Q: The target is the bacterial antirestriction protein ArdR: MDKIIKLNKLIKIAERWRKVNKEYEAGVVLIWGSKAYGWKDQLRDPHQERPGAIAVDAAGQVFEAQGGDDYNGAKCWIRMKDSGVVN

The starting minibinder is: NEEEEEEEEVAASVAAALKALERRANEASKKNPSIREQFEDSEWQIKRAMTKAVHEAKKAGRKLTIEEQFDVLRKEYKNNETLRPLLDILIAQ

Here is the predicted structure of the unmutated complex.
Amino acid sequence: MDKIIKLNKLIKIAERWRKVNKEYEAGVVLIWGSKAYGWKDQLRDPHQERPGAIAVDAAGQVFEAQGGDDYNGAKCWIRMKDSGVVN
Amino acid sequence: NEEEEEEEEVAASVAAALKALERRANEASKKNPSIREQFEDSEWQIKRAMTKAVHEAKKAGRKLTIEEQFDVLRKEYKNNETLRPLLDILIAQ
């Protein structure tokens, strides 16, 4: 369950950030590595984010910025809970 | 070779603008210590937008000034709720 442990860590990072930054309700908390670095009012503008950056919404759903490169930023947001699920 | 020289020139131009922003972040941090940390957290986003703009301008035969790079940042991130306030502080200097 290494993946579940990583998702829970990200959710807790976001919760900690929101506790200190109470003016930022709802939306998504942005995380790189183990540190929250920003917030957006909704999941948008993946090109502003580094491929591999994480977004966590207020419901605890976790997304990853995928595609692109360090020149163009990411191409899209992909929900991580759906990653690895057999379709 | 031409691609290596182009990349070095782009990197040098961006580095100069980044150093200018870092100096401004250090100065602003005298009043609000969190600004230096906010700059560090945003460095990738700042570097990406400036690098793309400088590279595209060079392909068009233009050299962006530091102030033009700052304009790129303000336009790119004007709807970014956490980065825009930081840039307003750093660029207003």

A: All structures and binding outcomes here are computed, not measured.

Q: Is predicted binding gained or reduced with N80A/E81I?

A: Greatly reduced. In the binder's loop, N80 loses its hydrogen bond to target Q48, while position 81 trades a salt bridge with target R44 for packing on Y24 and W39. Two hydrogen bonds from helix 2 also vanish, suggesting effects beyond the loop.

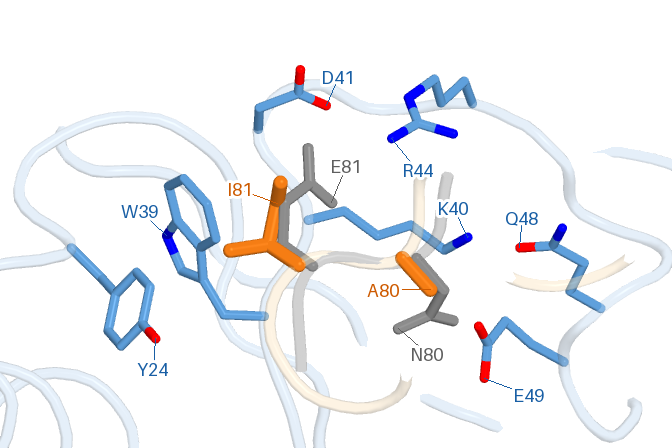
N80A/E81I near target Y24, W39, R44 and Q48, with old side chains gray, new ones orange and target residues blue. Only one of the repeated predictions is pictured each time, with dashes for its possible hydrogen bonds; the text goes by what most predictions agree on, which may be fewer bonds.

Q: Does E76D/T82W weaken or strengthen the modelled association?

A: Weakens it sharply. The shorter aspartate in helix 3 loses the hydrogen bonds to target H47 and Q48. In helix 4, tryptophan reaches target L30 and Y37 but lacks threonine's hydroxyl for bonding to the W39 backbone.

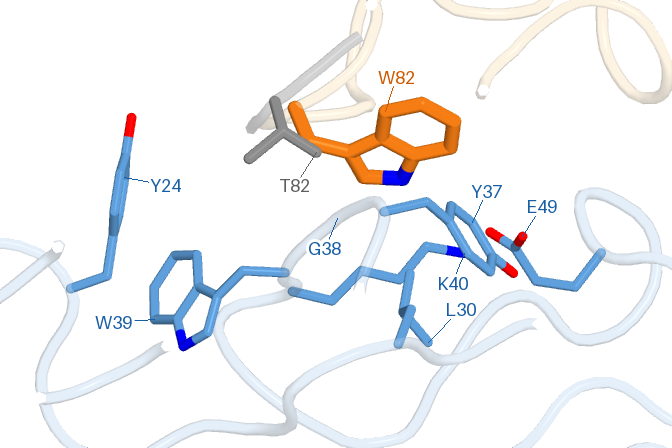
T82W near target L30, Y37, G38 and W39.

Q: What's the predicted effect of R48Q/E56R on binding?

A: Very negative, with no reliable placement of the binder. R48, in helix 2, had hydrogen-bonded to the backbone of target H47 and Y71, which glutamine may be too short to bridge. Binder E56 only grazed Y71.

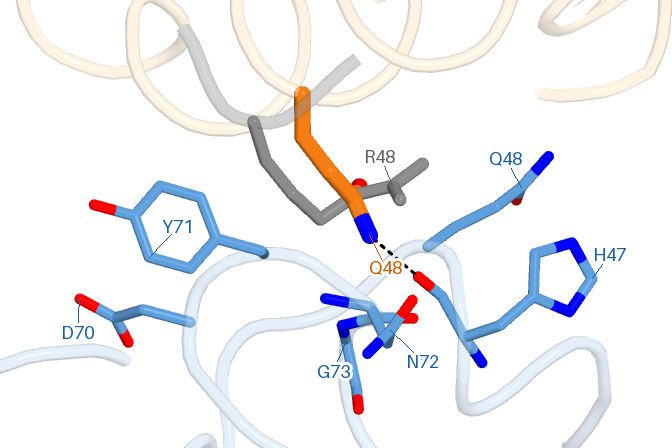
R48Q near target H47, Y71 and N72.

Q: Does Y77F/A92S lose predicted affinity?

A: No, it is about preserved. Phenylalanine in helix 3 rests on target Q48 as tyrosine did, suggesting the hydroxyl is dispensable. Position 92 stays off the interface. The starting design remains the running best.

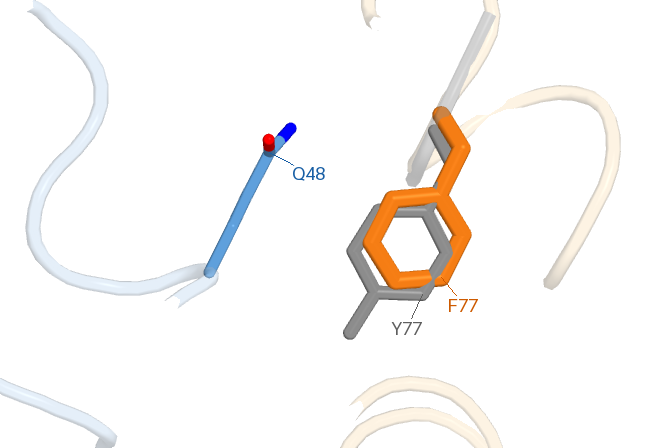
Y77F beside target Q48.

Q: With K52N/E76A, would you expect a stronger or weaker binder?

A: Much weaker, and the binding arrangement becomes uncertain. Binder K52 lay against target Y71 and hydrogen-bonded to N72, while E76 bonded to H47. Both replacements are shorter and probably cannot reach those partners.

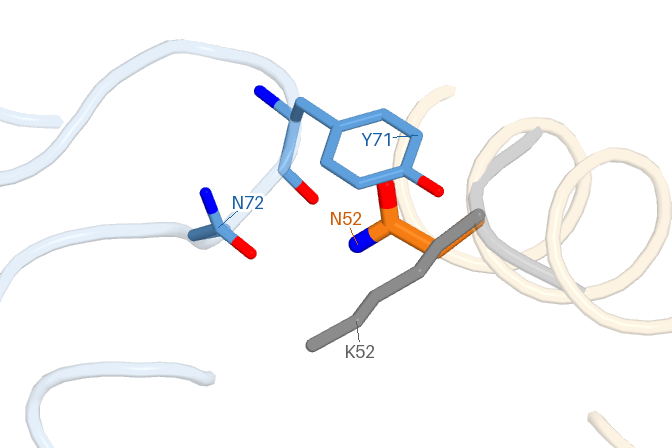
K52N near target Y71 and N72, with the variant overlaid on the earlier pose.

Q: Does E81G/R84K improve or worsen predicted binding?

A: Improves it, making this the running best. Glycine gives up the salt bridge to target R44 but removes a negative charge near target D41. The backbones of binder G81 and T82 now hydrogen-bond to the target's W39 backbone, plausibly helped by glycine's flexibility, although helix 2 loses some hydrogen bonds. Position 84 makes no lasting contact, but its contribution isn't tested separately.

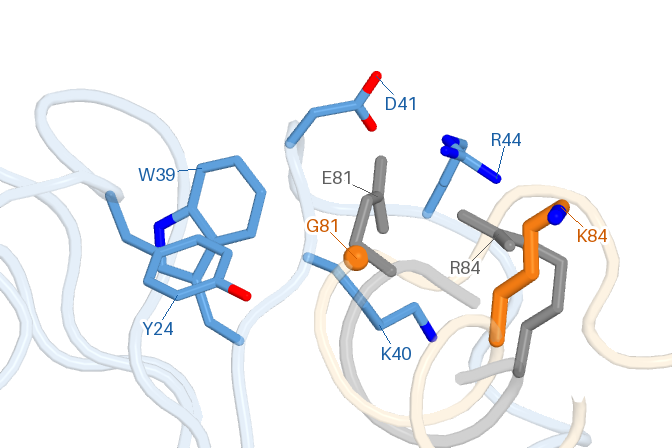
E81G/R84K with target W39, K40, D41 and R44.

Q: Is binding expected to be gained or reduced with R48G/K52R?

A: Heavily reduced. Glycine abandons target H47 and Y71 and may destabilize helix 2. The new R52 takes over the bond to H47's backbone, but loses lysine's contacts with Y71 and N72.

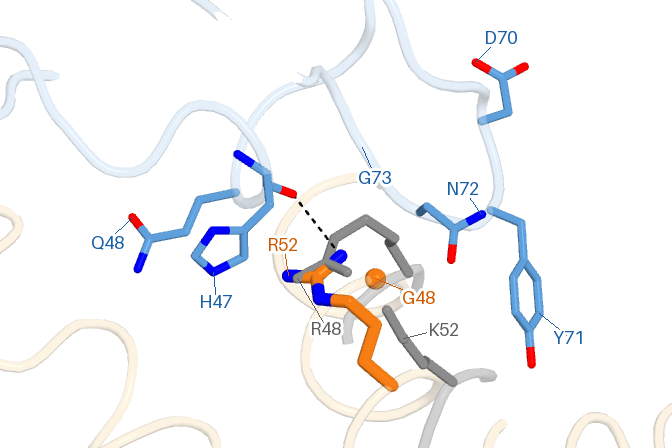
R48G/K52R near target H47, Y71 and N72.

Q: Does D41Y/N79H weaken or strengthen the predicted association?

A: Weakens it greatly. Tyrosine in helix 2 still packs against target K35 and Y37 but cannot keep aspartate's salt bridge to K35. In the loop, H79 loses the backbone hydrogen bond to target R44.

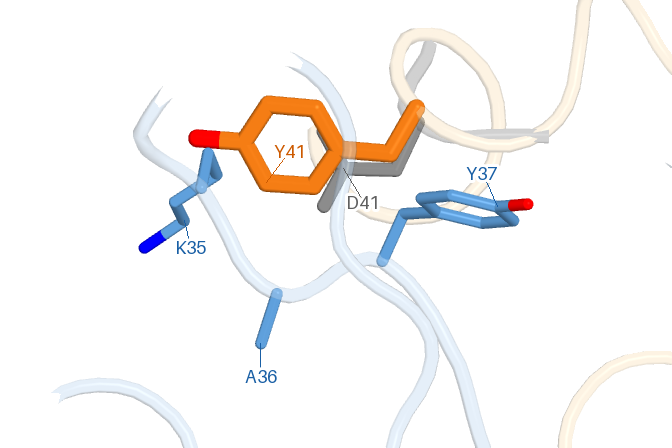
Binder D41Y beside target K35 and Y37.

Q: What's the computed effect of Y77F/N79K?

A: Neutral, so neither mutation is carried forward. Binder F77 keeps its contact with target Q48. K79 lies against target R44, bringing like charges together, while binder R48 regains its bond to Y71's backbone. These changes may offset each other.

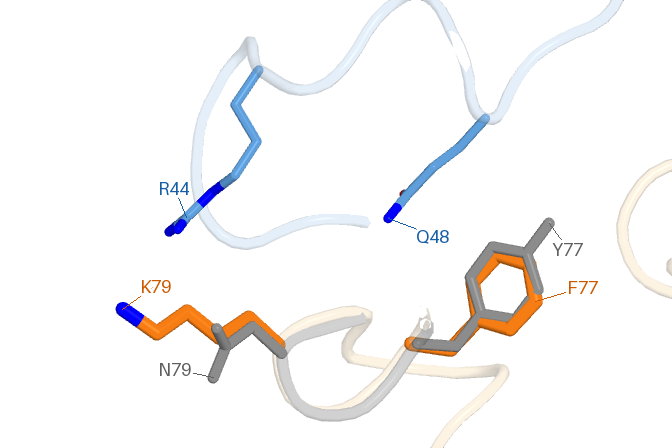
Y77F/N79K beside target Q48 and R44.

Q: Is H55Y/E76L predicted to lose affinity?

A: Yes, a great deal, and no dependable complex emerges. H55, in helix 2, both packed on and hydrogen-bonded to target Y71, a fit the larger tyrosine may spoil. Leucine cannot reproduce E76's side-chain bond to target H47.

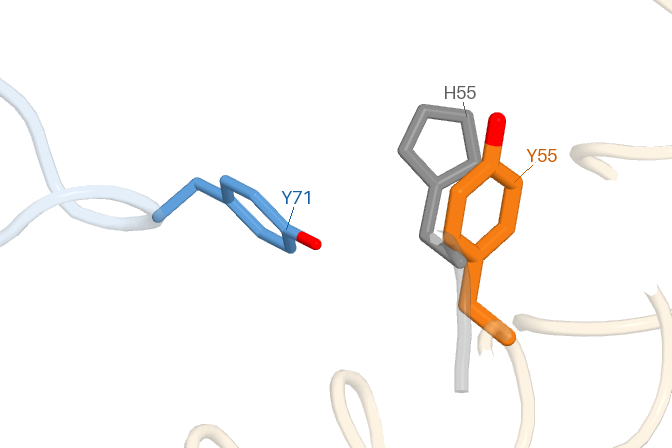
H55Y beside target Y71.

Q: Would D41P/R48G give a stronger or weaker binder in the model?

A: Far weaker, with no convincing placement. The mutations remove the side chains that held target K35, H47 and Y71. Proline and glycine also both disfavor helices, so helix 2 itself may suffer.

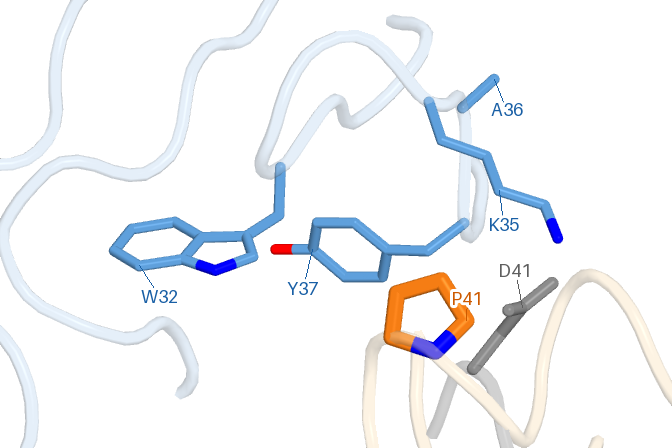
Binder D41P near target K35 and Y37.

Q: Can you tell me whether D41E/N80E improves or worsens modelled binding?

A: Worsens it. Binder E41 preserves the salt bridge to target K35. E80 leaves target K40 and forms a backbone bond with target D41, putting two acids close together, while binder G81 loses its bond to W39. Repulsion and a shifted loop are plausible causes.

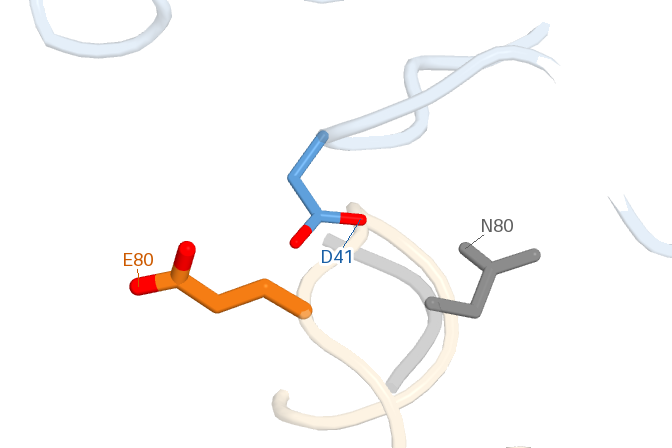
N80E beside target D41, with the old binder overlaid on the new pose.

Q: With R48L/K52M, is computed binding gained or reduced?

A: Sharply reduced, leaving the binder's position unresolved. These greasy side chains could in principle pack on target Y71, but cannot replace the hydrogen bonds to H47's backbone and N72. Packing alone seems insufficient here.

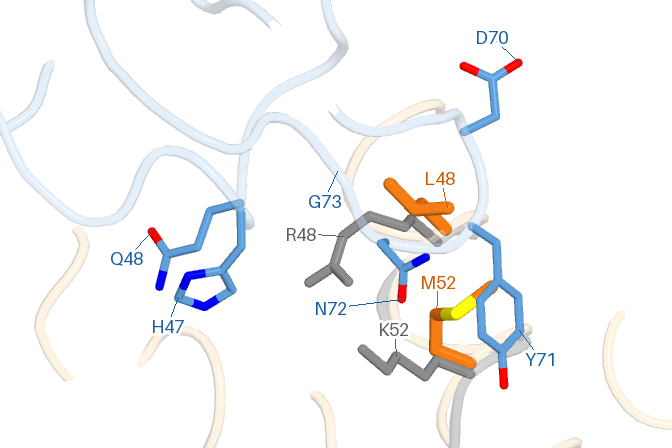
R48L/K52M near target H47, Y71 and N72, with the variant overlaid on the earlier pose.

Q: Should we expect T51S/G81E to weaken or strengthen the association?

A: Weaken it greatly, with no trustworthy complex. Restoring glutamate may disturb the loop's backbone bond to target W39. Yet the starting design bound in the model with E81, and binder T51 only brushed target Y71, so the contacts don't explain a drop this large.

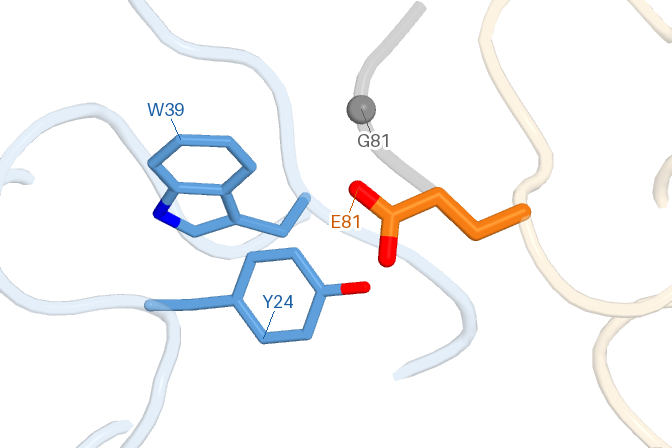
G81E near target Y24 and W39, with the variant overlaid on the earlier pose.

Q: What effect is D41Y/Q45E predicted to have?

A: A strongly negative one, and the docking is uncertain. The salt bridge to target K35 is again removed. Q45, in helix 2, had hydrogen-bonded to target E49, which glutamate would probably repel.

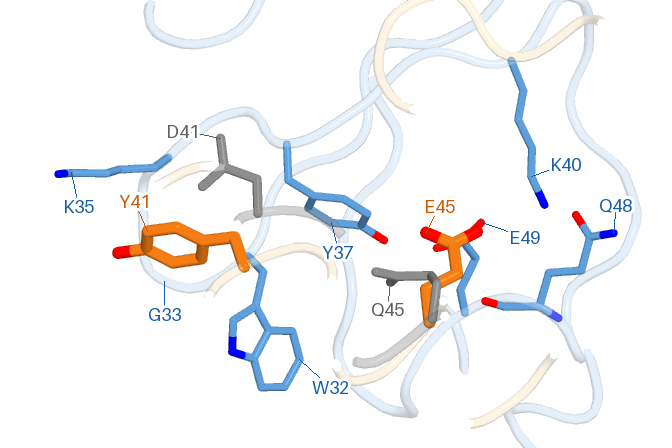
Binder D41Y/Q45E near target K35, Y37 and E49.

Q: Does the W44E/Q45H variant lose modelled affinity?

A: Yes, severely, with no settled arrangement. W44, in helix 2, spread its rings across target E49, R50, P51 and D70. Glutamate offers less surface and brings charge near two acids, while histidine may not reproduce Q45's bond to E49.

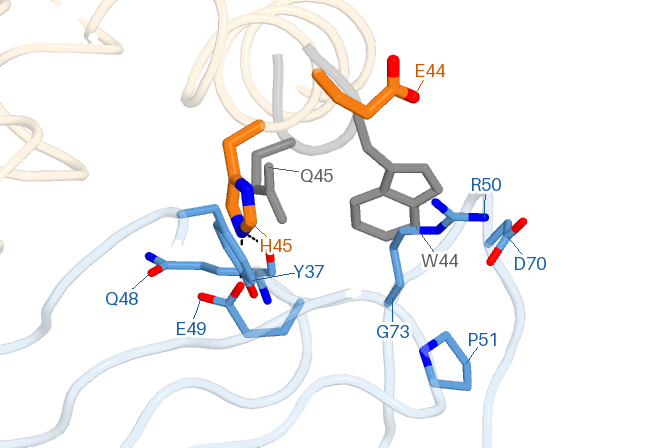
W44E/Q45H near target E49, R50, P51 and D70.

Q: Would you call W44M/Q45E a stronger or weaker predicted binder?

A: Much weaker, again without a reliable placement. Methionine is hydrophobic but lacks tryptophan's broad face for the patch around target P51. Binder E45 also risks repelling target E49, so either mutation could be responsible.

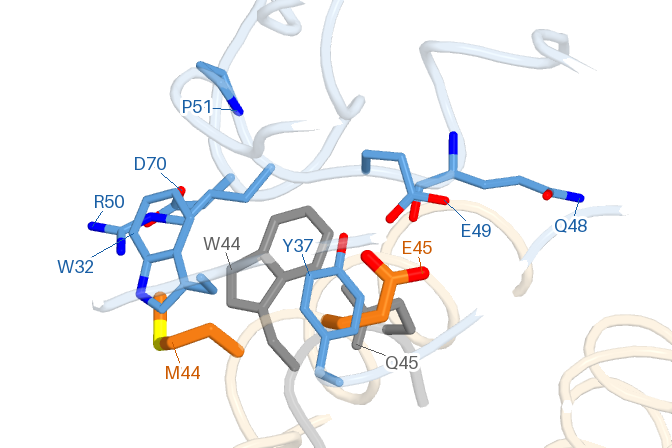
W44M/Q45E near target E49, R50 and P51.

Q: Does S42Y/Y77F improve or worsen binding in the predictions?

A: Improves it, so both mutations enter the running best. Serine in helix 2 hardly reached target Y37, whereas tyrosine packs against it. Binder F77 stays on target Q48, and binder R48 adds contacts with Y71's backbone and N72. The added aromatic packing is a plausible reason, though neither mutation is tested alone.

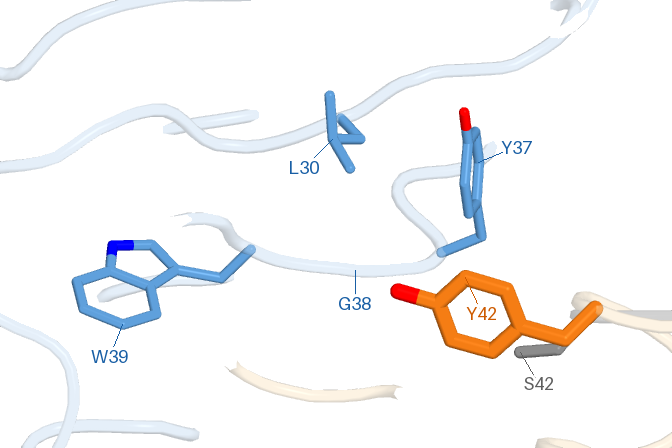
S42Y near target L30, Y37 and W39.

Q: Which design is best overall?

A: The one carrying S42Y/Y77F/E81G/R84K, which has a confidently modelled interface and is predicted to bind far better than the start: NEEEEEEEEVAASVAAALKALERRANEASKKNPSIREQFEDYEWQIKRAMTKAVHEAKKAGRKLTIEEQFDVLRKEFKNNGTLKPLLDILIAQ

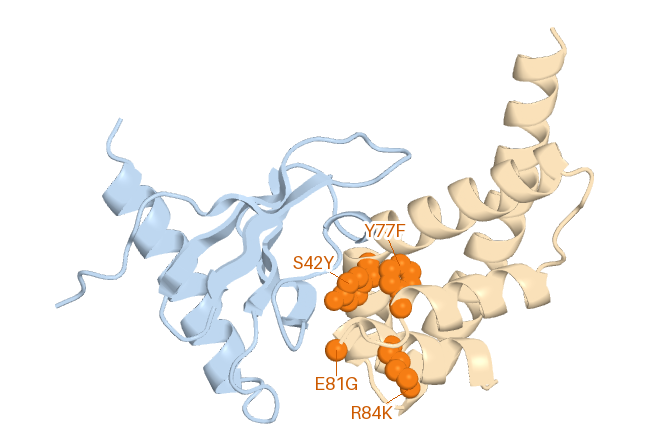
The final complex, with the target pale blue, the binder pale orange and side chains that differ from the start as orange spheres.

Q: What does this target want from a binder?

A: Along binder helix 2, the predictions favor acidic E37 and D41 against target K35, aromatic Y42 against Y37, broad W44 over the P51 patch, and neutral, polar Q45 beside E49. Binder R48, K52 and H55 combine packing with hydrogen bonds around target H47, Y71 and N72.

Further along, they favor E76's reach to target H47, an aromatic ring at 77 against target Q48, and N80, G81 and T82 in an arrangement that bonds the binder's backbone to target W39.

They disfavor shortening the long polar side chains or making them greasy, putting helix breakers in helix 2, adding bulk at 82, and placing acids beside target D41 or E49. Because mutations come in pairs, these individual preferences remain inferences.